# Antibody variants against a Sphingomonas ABM domain-containing protein

Target, an ABM domain-containing protein from Sphingomonas: MTDTPTILIYAKYHIQPGDVEAFRDVALRMAHAARLRDGCVFLDVTEEVGAAGTFRLIEAWRDQAALSAHLSTPDFQSVFEEAGKLGIIDRQADAYSISGRATLDMPS

Starting antibody Fv, numbered sequentially along each chain: VH: EVQLVQSGAEVKKPGSSVKVSCKASGYTFTRYAMHWVRQAPGQGLEWIGEINPDDGVTNYNQKFKDRATLTVDKSTSTAYMELSSLRSEDTAVYYCARMKTFWSMPEDEDIWGQGTLVTVSS VL: DIQMTQSPSSVSASVGDRVTITCKASQGVGNALAWYQQKPGKSPKLLIYAAKILASGVPSRFSDSGSGTDFTLTISSLQPEDFATYFCQQNDLFSRTFGGGTKVEIK

Computed backbone of the complex, before any changes:
Amino acid sequence: MTDTPTILIYAKYHIQPGDVEAFRDVALRMAHAARLRDGCVFLDVTEEVGAAGTFRLIEAWRDQAALSAHLSTPDFQSVFEEAGKLGIIDRQADAYSISGRATLDMPS
Amino acid sequence: EVQLVQSGAEVKKPGSSVKVSCKASGYTFTRYAMHWVRQAPGQGLEWIGEINPDDGVTNYNQKFKDRATLTVDKSTSTAYMELSSLRSEDTAVYYCARMKTFWSMPEDEDIWGQGTLVTVSS
Amino acid sequence: DIQMTQSPSSVSASVGDRVTITCKASQGVGNALAWYQQKPGKSPKLLIYAAKILASGVPSRFSDSGSGTDFTLTISSLQPEDFATYFCQQNDLFSRTFGGGTKVEIK
């Protein structure tokens, strides 16, 4: 039985060129911390093709209680503070309440 | 300078509607949610709702969802809160606010309008 | 919706006193908790966000302890400018709920 997450987080970061490598490291550590948590369905860290310094974090969480518990951990807070000290030109984050999930057939 | 400037005080009769404006300046209006909060005389703060100015998506406090309407005008960087079917208990100061959250950049500030007194009396 | 229960409703204190204000959430909010200060006739002013982070320019005598459902704002040594009303706020993903407020008055 596949659980349907109820929360999707979509965050976009635009990072100063001199801090891109540092941010990549921090983002991977944030993702690793999240993936160990109860209730993290997935977390993907992506970079935009052809736009160095543009990152997206796409997260699916079972519920807000699971997300909130993760955000309260010292290891996540430490990594998140480290990210905040980097040259972030712009940051946007949205949360979505998920009402349903359907599997789409992929072309073969 | 980042500012939120609200429209002036209003006196309304029961059963009517009020529309309060909130003009934003000094920042990119479409990048931040706009919140509305009210405070009845001598009472606490009560969240009415929020709007994403970029796409107009709203979240309302369940108490207000049938009477409150949040809108924006992107061309003037102005947010609006309309409350219909007014009653005497709707007498309050109404605030617009850009609220700092866990997701905010460190330099982003929590910004509140000066408040708009709405008085509902017969 | 998440309910926020704040206590006490008022406190009478002297300059130099340690003041504590509690806030309980009806369900876990993690670190999605803020504290506001409001003086008469003024807009609320953010003191603490993300449960533990002081807003810019806020003195270190203000602090929060707790997480999840139980939070405490502490003013370690009350100053004359701290006589005000204080509100907690949960700010989860889709809503905001304020506590009922605590008025800190001069004794």
């Amino acid at each position: 039985m596949t659980d349907t997450p109820t929360i999707l987080i979509y965050a976009k970061y635009h990072i100063q060129p001199g801090d891109v490598e540092a941010f990549r490291d921090v983002a991977l550590r944030m993702a690793h911390a999240a993936r160990l948590r109860d209730g993290c369905v997935f977390l993907d860290v992506t970079e935009e093709v052809g736009a160095a310094g543009t990152f997206r974090l796409i997260e699916a969480w079972r519920d807000q209680a699971a997300l909130s518990a993760h955000l309260s951990t010292p290891d996540f807070q430490s990594v998140f503070e480290e990210a905040g000290k980097l040259g972030i030109i712009d940051r946007q984050a949205d949360a979505y309440s998920i009402s349903g999930r359907a599997t789409l057939d992929m072309p073969s | 300078e980042v500012q939120l400037v609200q429209s002036g005080a209003e006196v309304k009769k029961p059963g009517s509607s009020v529309k309060v404006s909130c003009k934003a300046s000094g920042y990119t209006f479409t990048r931040y949610a706009m919140h509305w909060v009210r405070q009845a005389p001598g009472q606490g703060l009560e969240w009415i709702g929020e709007i994403n100015p970029d796409d107009g998506v709203t979240n309302y406090n369940q108490k207000f969802k049938d009477r409150a309407t949040l809108t924006v005008d992107k061309s003037t960087s102005t947010a609006y809160m309309e409350l219909s079917s007014l009653r005497s208990e709707d007498t309050a100061v109404y605030y617009c606010a850009r609220m700092k959250t866990f997701w905010s950049m460190p330099e982003d500030e929590d910004i509140w309008g000066q408040g708009t007194l709405v008085t509902v009396s017969s | 919706d998440i309910q926020m229960t704040q206590s006490p409703s008022s406190v009478s204190a002297s300059v130099g006193d340690r003041v504590t204000i509690t806030c309980k959430a009806s369900q876990g909010v993690g670190n999605a908790l803020a504290w506001y200060q409001q003086k008469p006739g003024k807009s609320p002013k953010l003191l603490i966000y993300a449960a533990k982070i002081l807003a810019s320019g806020v003195p270190s005598r203000f602090s929060d302890s707790g997480s999840g459902t139980d939070f405490t704002l502490t003013i370690s040594s009350l100053q004359p400018e701290d006589f005000a009303t204080y509100f907690c706020q949960q700010n989860d993903l889709f809503s905001r709920t304020f506590g009922g407020g605590t008025k800190v008055e001069i004794k």

Every structure and binding outcome here was computed, and none was measured.

## CDR-L1 and CDR-H3 at the target's helices

The first variant changed light-chain asparagine 31 to isoleucine, and it outperformed the starting design in silico. Asn31 had made a backbone hydrogen bond with target Ser72, whereas Ile31 rested against both Ser72 and Leu71. A branched hydrocarbon probably suited that leucine better than an amide did. This variant became the reference, the best design so far and the basis for further replacements.

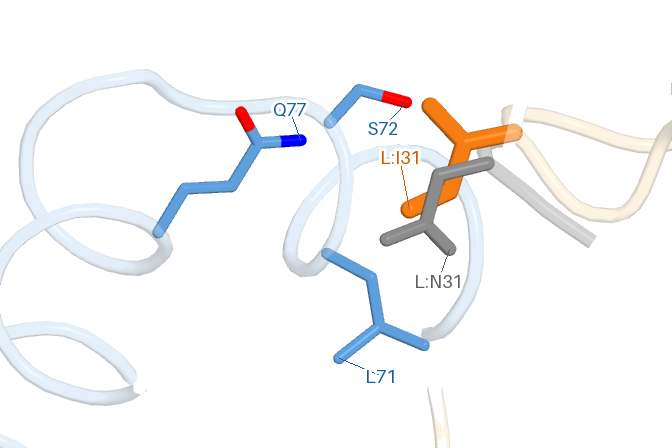
Light-chain asparagine 31 (gray) to isoleucine (orange), with target Leu71, Ser72 and Gln77 in blue. Each close-up shows one of several predicted models, with close polar atoms joined by dashes; the description keeps to bonds found in a majority of the models.

Replacing heavy-chain phenylalanine 102 with tyrosine was computed to be unfavorable. Phe102 had touched target Leu71, Phe76 and Phe80. Tyrosine gained a backbone hydrogen bond with target Arg91 but lost Phe76, suggesting that its hydroxyl fitted this nonpolar patch poorly.

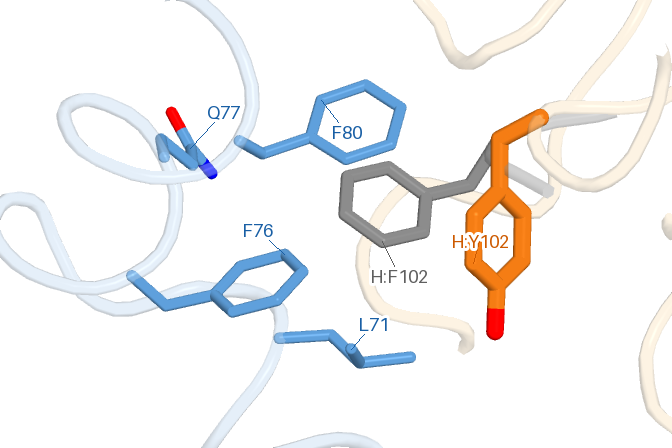
Heavy-chain phenylalanine 102 to tyrosine, with target Leu71, Phe76 and Phe80.

For heavy-chain tryptophan 103 to glutamine, the predicted effect was negative. The backbone hydrogen bond with target Arg91 survived, but packing against target Leu67 and Leu71 disappeared. A smaller, polar side chain apparently could not cover these leucines as the indole had.

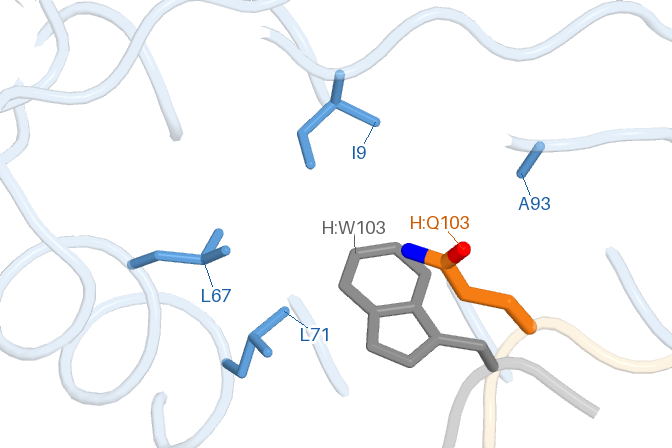
Heavy-chain tryptophan 103 to glutamine, with target Ile9, Leu67, Leu71 and Ala93.

## CDR-L3 at the target's strands

Changing light-chain phenylalanine 94 to valine was predicted to be very harmful. The ring had lain across target Ile7, Ala95, Tyr96 and Ser97, while valine held no lasting contact. Although hydrophobic, it was probably too short to reach the strands.

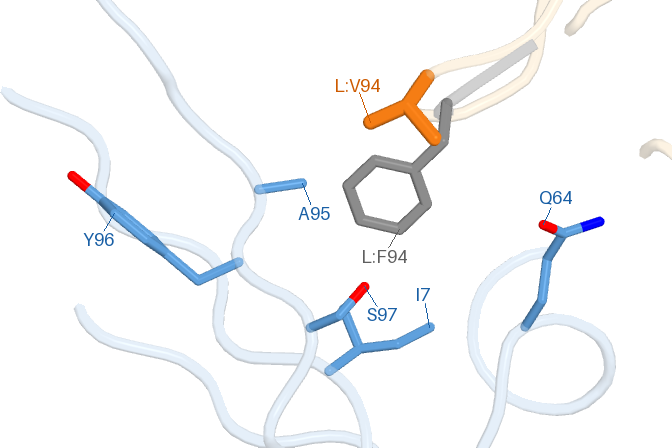
Light-chain phenylalanine 94 to valine, with target Ile7, Ala95, Tyr96 and Ser97.

Changing light-chain phenylalanine 94 to tryptophan was predicted to be harmless. The indole lost target Ile7 but retained Ala95, Tyr96 and Ser97, so another broad aromatic face seemed to serve equally well. With no clear gain, the reference kept phenylalanine.

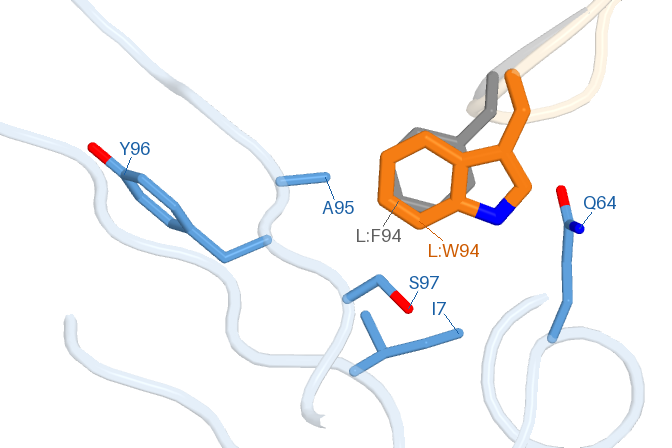
Light-chain phenylalanine 94 to tryptophan, with target Ile7, Ala95, Tyr96 and Ser97.

## The helical surface from target Gln64 to Phe80

The next variant combined heavy-chain phenylalanine 102 to tyrosine with light-chain isoleucine 31 to valine, and it underperformed in silico. Both new residues met target Ser68, but Tyr102 gave up target Phe76 and Phe80, and Val31 gave up target Leu71. Reduced hydrophobic coverage may explain the result. Tyrosine had already been unfavorable alone, so valine's own effect remained unknown.

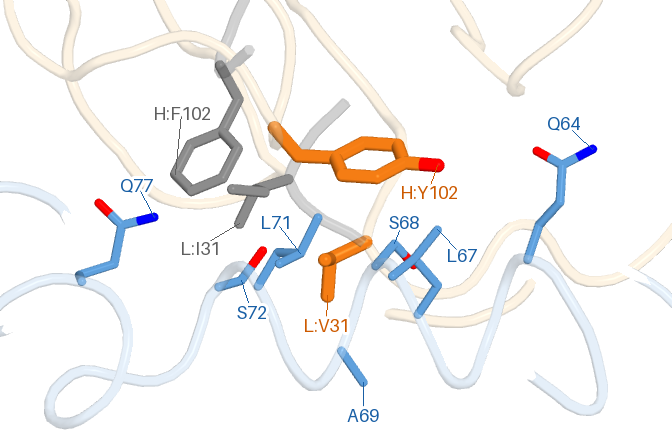
Heavy-chain phenylalanine 102 to tyrosine and light-chain isoleucine 31 to valine, with target Ser68, Leu71 and Ser72.

Light-chain aspartate 92 to leucine, in CDR-L3, was favored by the calculation and entered the reference. Aspartate had hydrogen-bonded to target Gln64 and packed against it, and leucine kept only the packing. Elsewhere, heavy-chain Trp103 traded target Leu71 for Ala93, and light-chain Gly28 gained a backbone hydrogen bond with target Ser68. Stripping water from a carboxylate is costly, and aspartate's hydrogen bonds may not have repaid that cost.

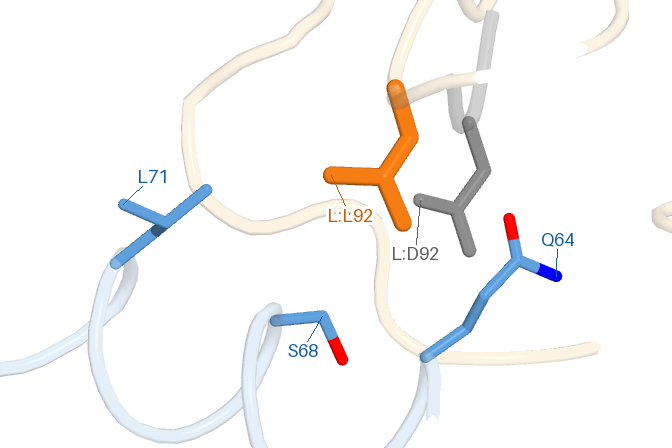
Light-chain aspartate 92 to leucine, with target Gln64, Ser68 and Leu71.

Heavy-chain phenylalanine 102 to leucine had a neutral predicted effect, leaving the reference unchanged. Leucine lost target Leu71 but held Phe80, which light-chain Ala50 and Ile53 now also touched. These CDR-L2 contacts may have compensated for the smaller side chain.

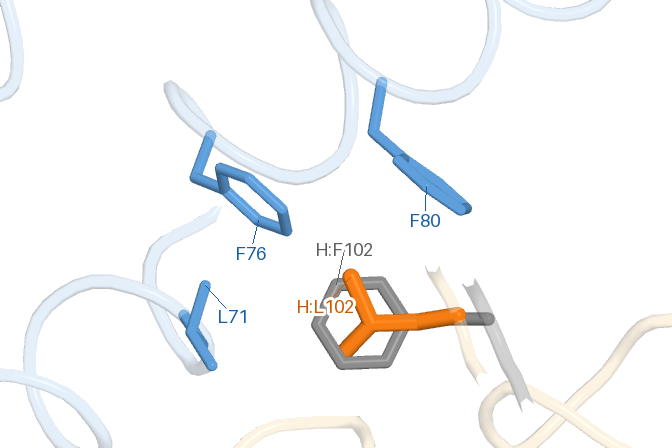
Heavy-chain phenylalanine 102 to leucine, with target Leu71, Phe76 and Phe80.

Light-chain leucine 92 to threonine was disfavored by the calculation. Threonine only grazed target Gln64, where leucine had packed. Together with the aspartate comparison, this suggested a preference for a longer, nonpolar side chain.

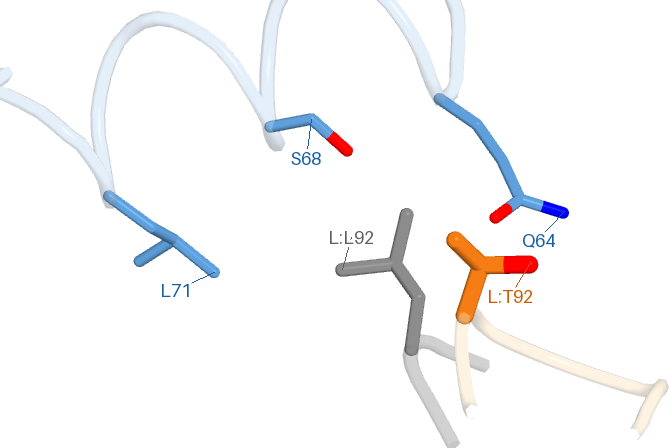
Light-chain leucine 92 to threonine, with target Gln64, Ser68 and Leu71.

## The target's strands and the surface around its Ser68

Pairing heavy-chain tryptophan 103 to methionine with light-chain phenylalanine 94 to arginine was computed to be strongly unfavorable. Met103 lost target Ile9 but kept Ala93 and the backbone bond with Arg91. Arg94 lost target Ala95, Tyr96 and Ser97 and found no stable partner. This echoed valine at the same position, although the two replacements' effects could not be separated.

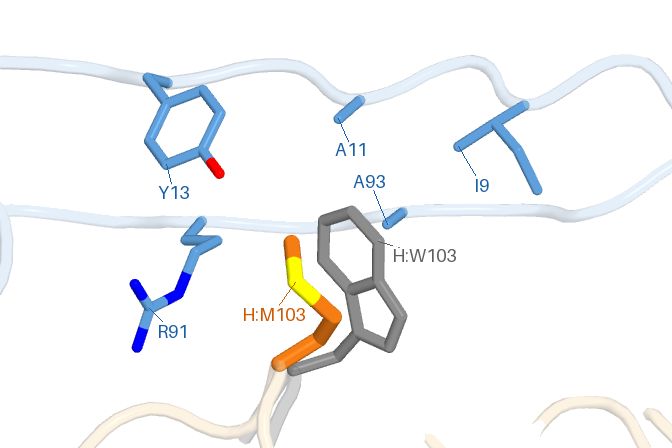
Heavy-chain tryptophan 103 to methionine, with target Ile9, Arg91 and Ala93.

With light-chain glycine 30 changed to asparagine, the variant underperformed in silico. Glycine had only skimmed target Ser68, Leu71 and Ser72. Asparagine hydrogen-bonded to Ser68 and pressed against both serines, gains that did not explain the outcome. Its bulk may have shifted the antibody, since heavy-chain Trp103 left target Ile9 and Ala93 for Leu71.

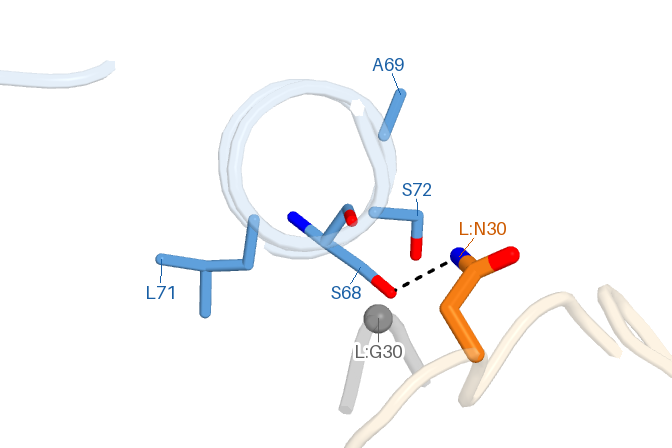
Light-chain glycine 30 to asparagine, with target Ser68, Leu71 and Ser72.

Heavy-chain arginine 31 to leucine, together with light-chain glycine 28 to histidine, was predicted to be harmful. Arg31, in CDR-H1, had formed a salt bridge with target Asp90, bonded to the backbone of Arg91 and touched Gln92. Leucine kept none of this. His28 added contacts with target Ser68 and Ala69. The lost charge pair was a plausible cause, but neither replacement was tested alone.

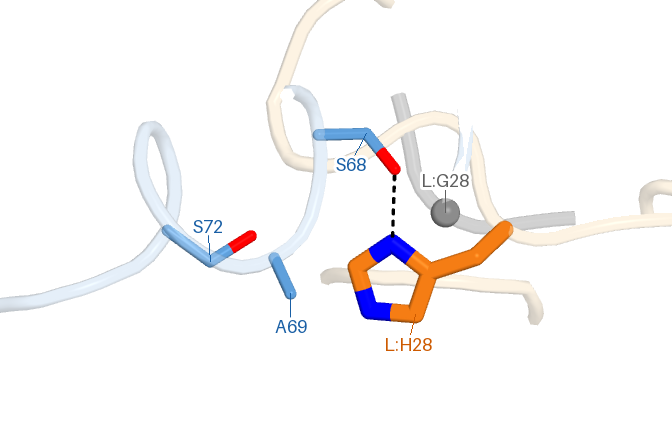
Light-chain glycine 28 to histidine, with target Ser68, Ala69 and Ser72.

## CDR-H3 near target Arg91, and CDR-L1

For heavy-chain phenylalanine 102 to leucine plus heavy-chain methionine 105 to threonine, the predicted effect was positive, and both entered the reference. Leu102 lost target Leu71, kept Phe80 and gained a backbone hydrogen bond with Arg91. Met105 had lain against target Ile88, Asp90 and Arg91, whereas Thr105 touched Asp90 and hydrogen-bonded to the Arg91 backbone. Heavy-chain Pro106 now covered target Ile88, and light-chain Lys52 reached target Glu81. Because leucine alone had been neutral, the gain probably depended on threonine, whose hydroxyl suits exposed strand backbone, though the two may have cooperated.

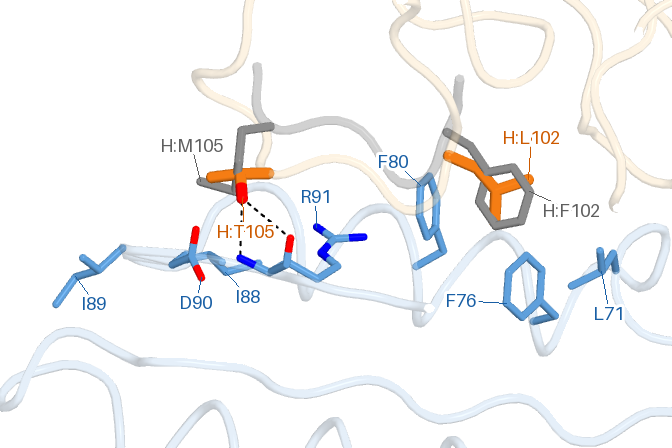
Heavy-chain phenylalanine 102 to leucine and methionine 105 to threonine, with target Phe80, Ile88, Asp90 and Arg91.

Heavy-chain serine 104 to lysine was disfavored by the calculation. Serine had only brushed target Arg91, and lysine made a backbone hydrogen bond with it. However, heavy-chain Thr105 lost its own bond there and neighboring Pro106 left target Ile88, suggesting that the long side chain disturbed the loop.

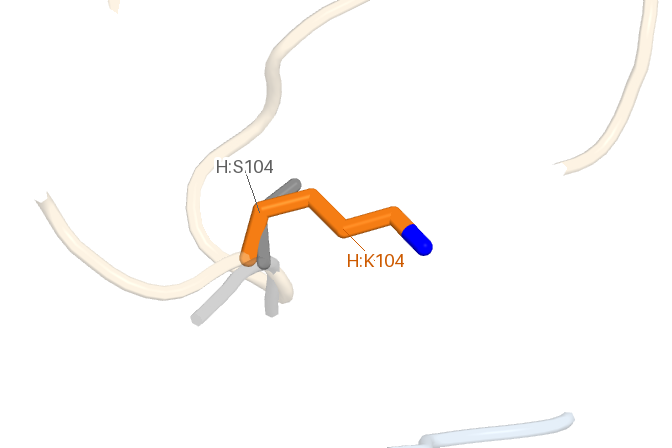
Heavy-chain serine 104 to lysine, with no target residue near enough to be drawn.

Light-chain glycine 30 to asparagine, made this time in the updated reference, had a strongly negative predicted effect. Asparagine again replaced glycine's glancing contacts with hydrogen bonds to target Ser68 and packing against Ser68 and Ser72. Meanwhile, heavy-chain Leu102 lost target Phe80, Thr105 its bond to target Arg91, and Pro106 its contact with target Ile88. Added bulk in CDR-L1 again seemed to unsettle CDR-H3.

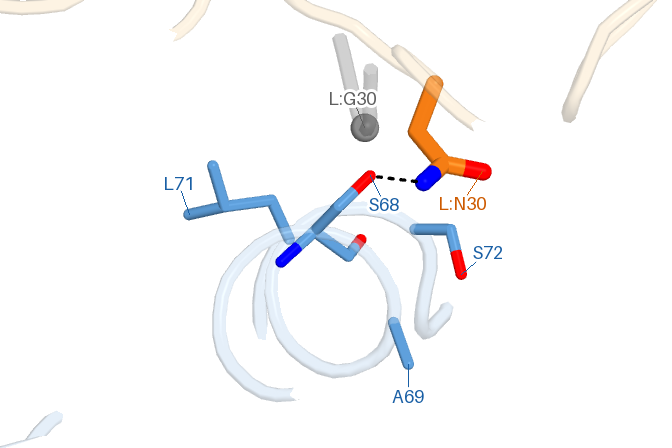
Light-chain glycine 30 to asparagine, with target Ser68, Ala69, Leu71 and Ser72.

## The whole interface

The best variant carried light-chain Ile31 and Leu92 with heavy-chain Leu102 and Thr105. It far outperformed the starting design in silico, and its interface was predicted with confidence.

Its sequence: VH: EVQLVQSGAEVKKPGSSVKVSCKASGYTFTRYAMHWVRQAPGQGLEWIGEINPDDGVTNYNQKFKDRATLTVDKSTSTAYMELSSLRSEDTAVYYCARMKTLWSTPEDEDIWGQGTLVTVSS VL: DIQMTQSPSSVSASVGDRVTITCKASQGVGIALAWYQQKPGKSPKLLIYAAKILASGVPSRFSDSGSGTDFTLTISSLQPEDFATYFCQQNLLFSRTFGGGTKVEIK

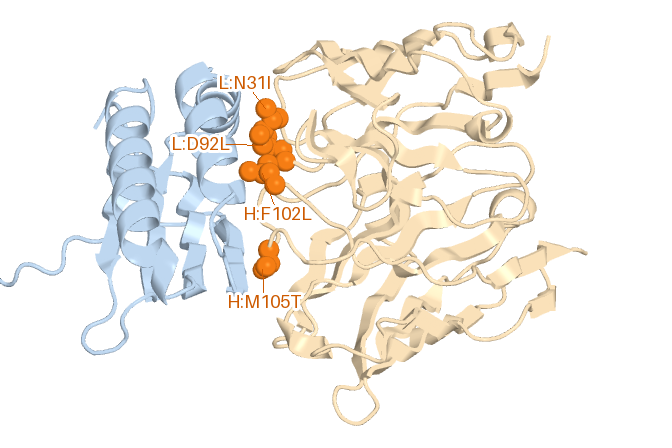
The final complex, with the target pale blue, the antibody pale orange and the replaced side chains as orange spheres.

Along the strands, the predictions favored an aromatic ring at light-chain 94 over target Ala95, Tyr96 and Ser97, and tryptophan at heavy-chain 103 spanning target Ala93 and helical Leu71. Paired replacements also pointed to threonine at heavy-chain 105 for the target's Arg91 backbone and, less directly, arginine at heavy-chain 31 for target Asp90.

Along the helices, they favored nonpolar side chains: leucine at light-chain 92 against target Gln64, leucine or phenylalanine at heavy-chain 102 against target Phe80, and isoleucine at light-chain 31, which ended up against target Phe76, Gln77 and Phe80.

They disfavored removing the ring at light-chain 94, short polar residues at light-chain 92, and heavy-chain Tyr102, Gln103 or Lys104. Glycine was preferred to asparagine at light-chain 30, where added hydrogen bonds came with lost contacts elsewhere.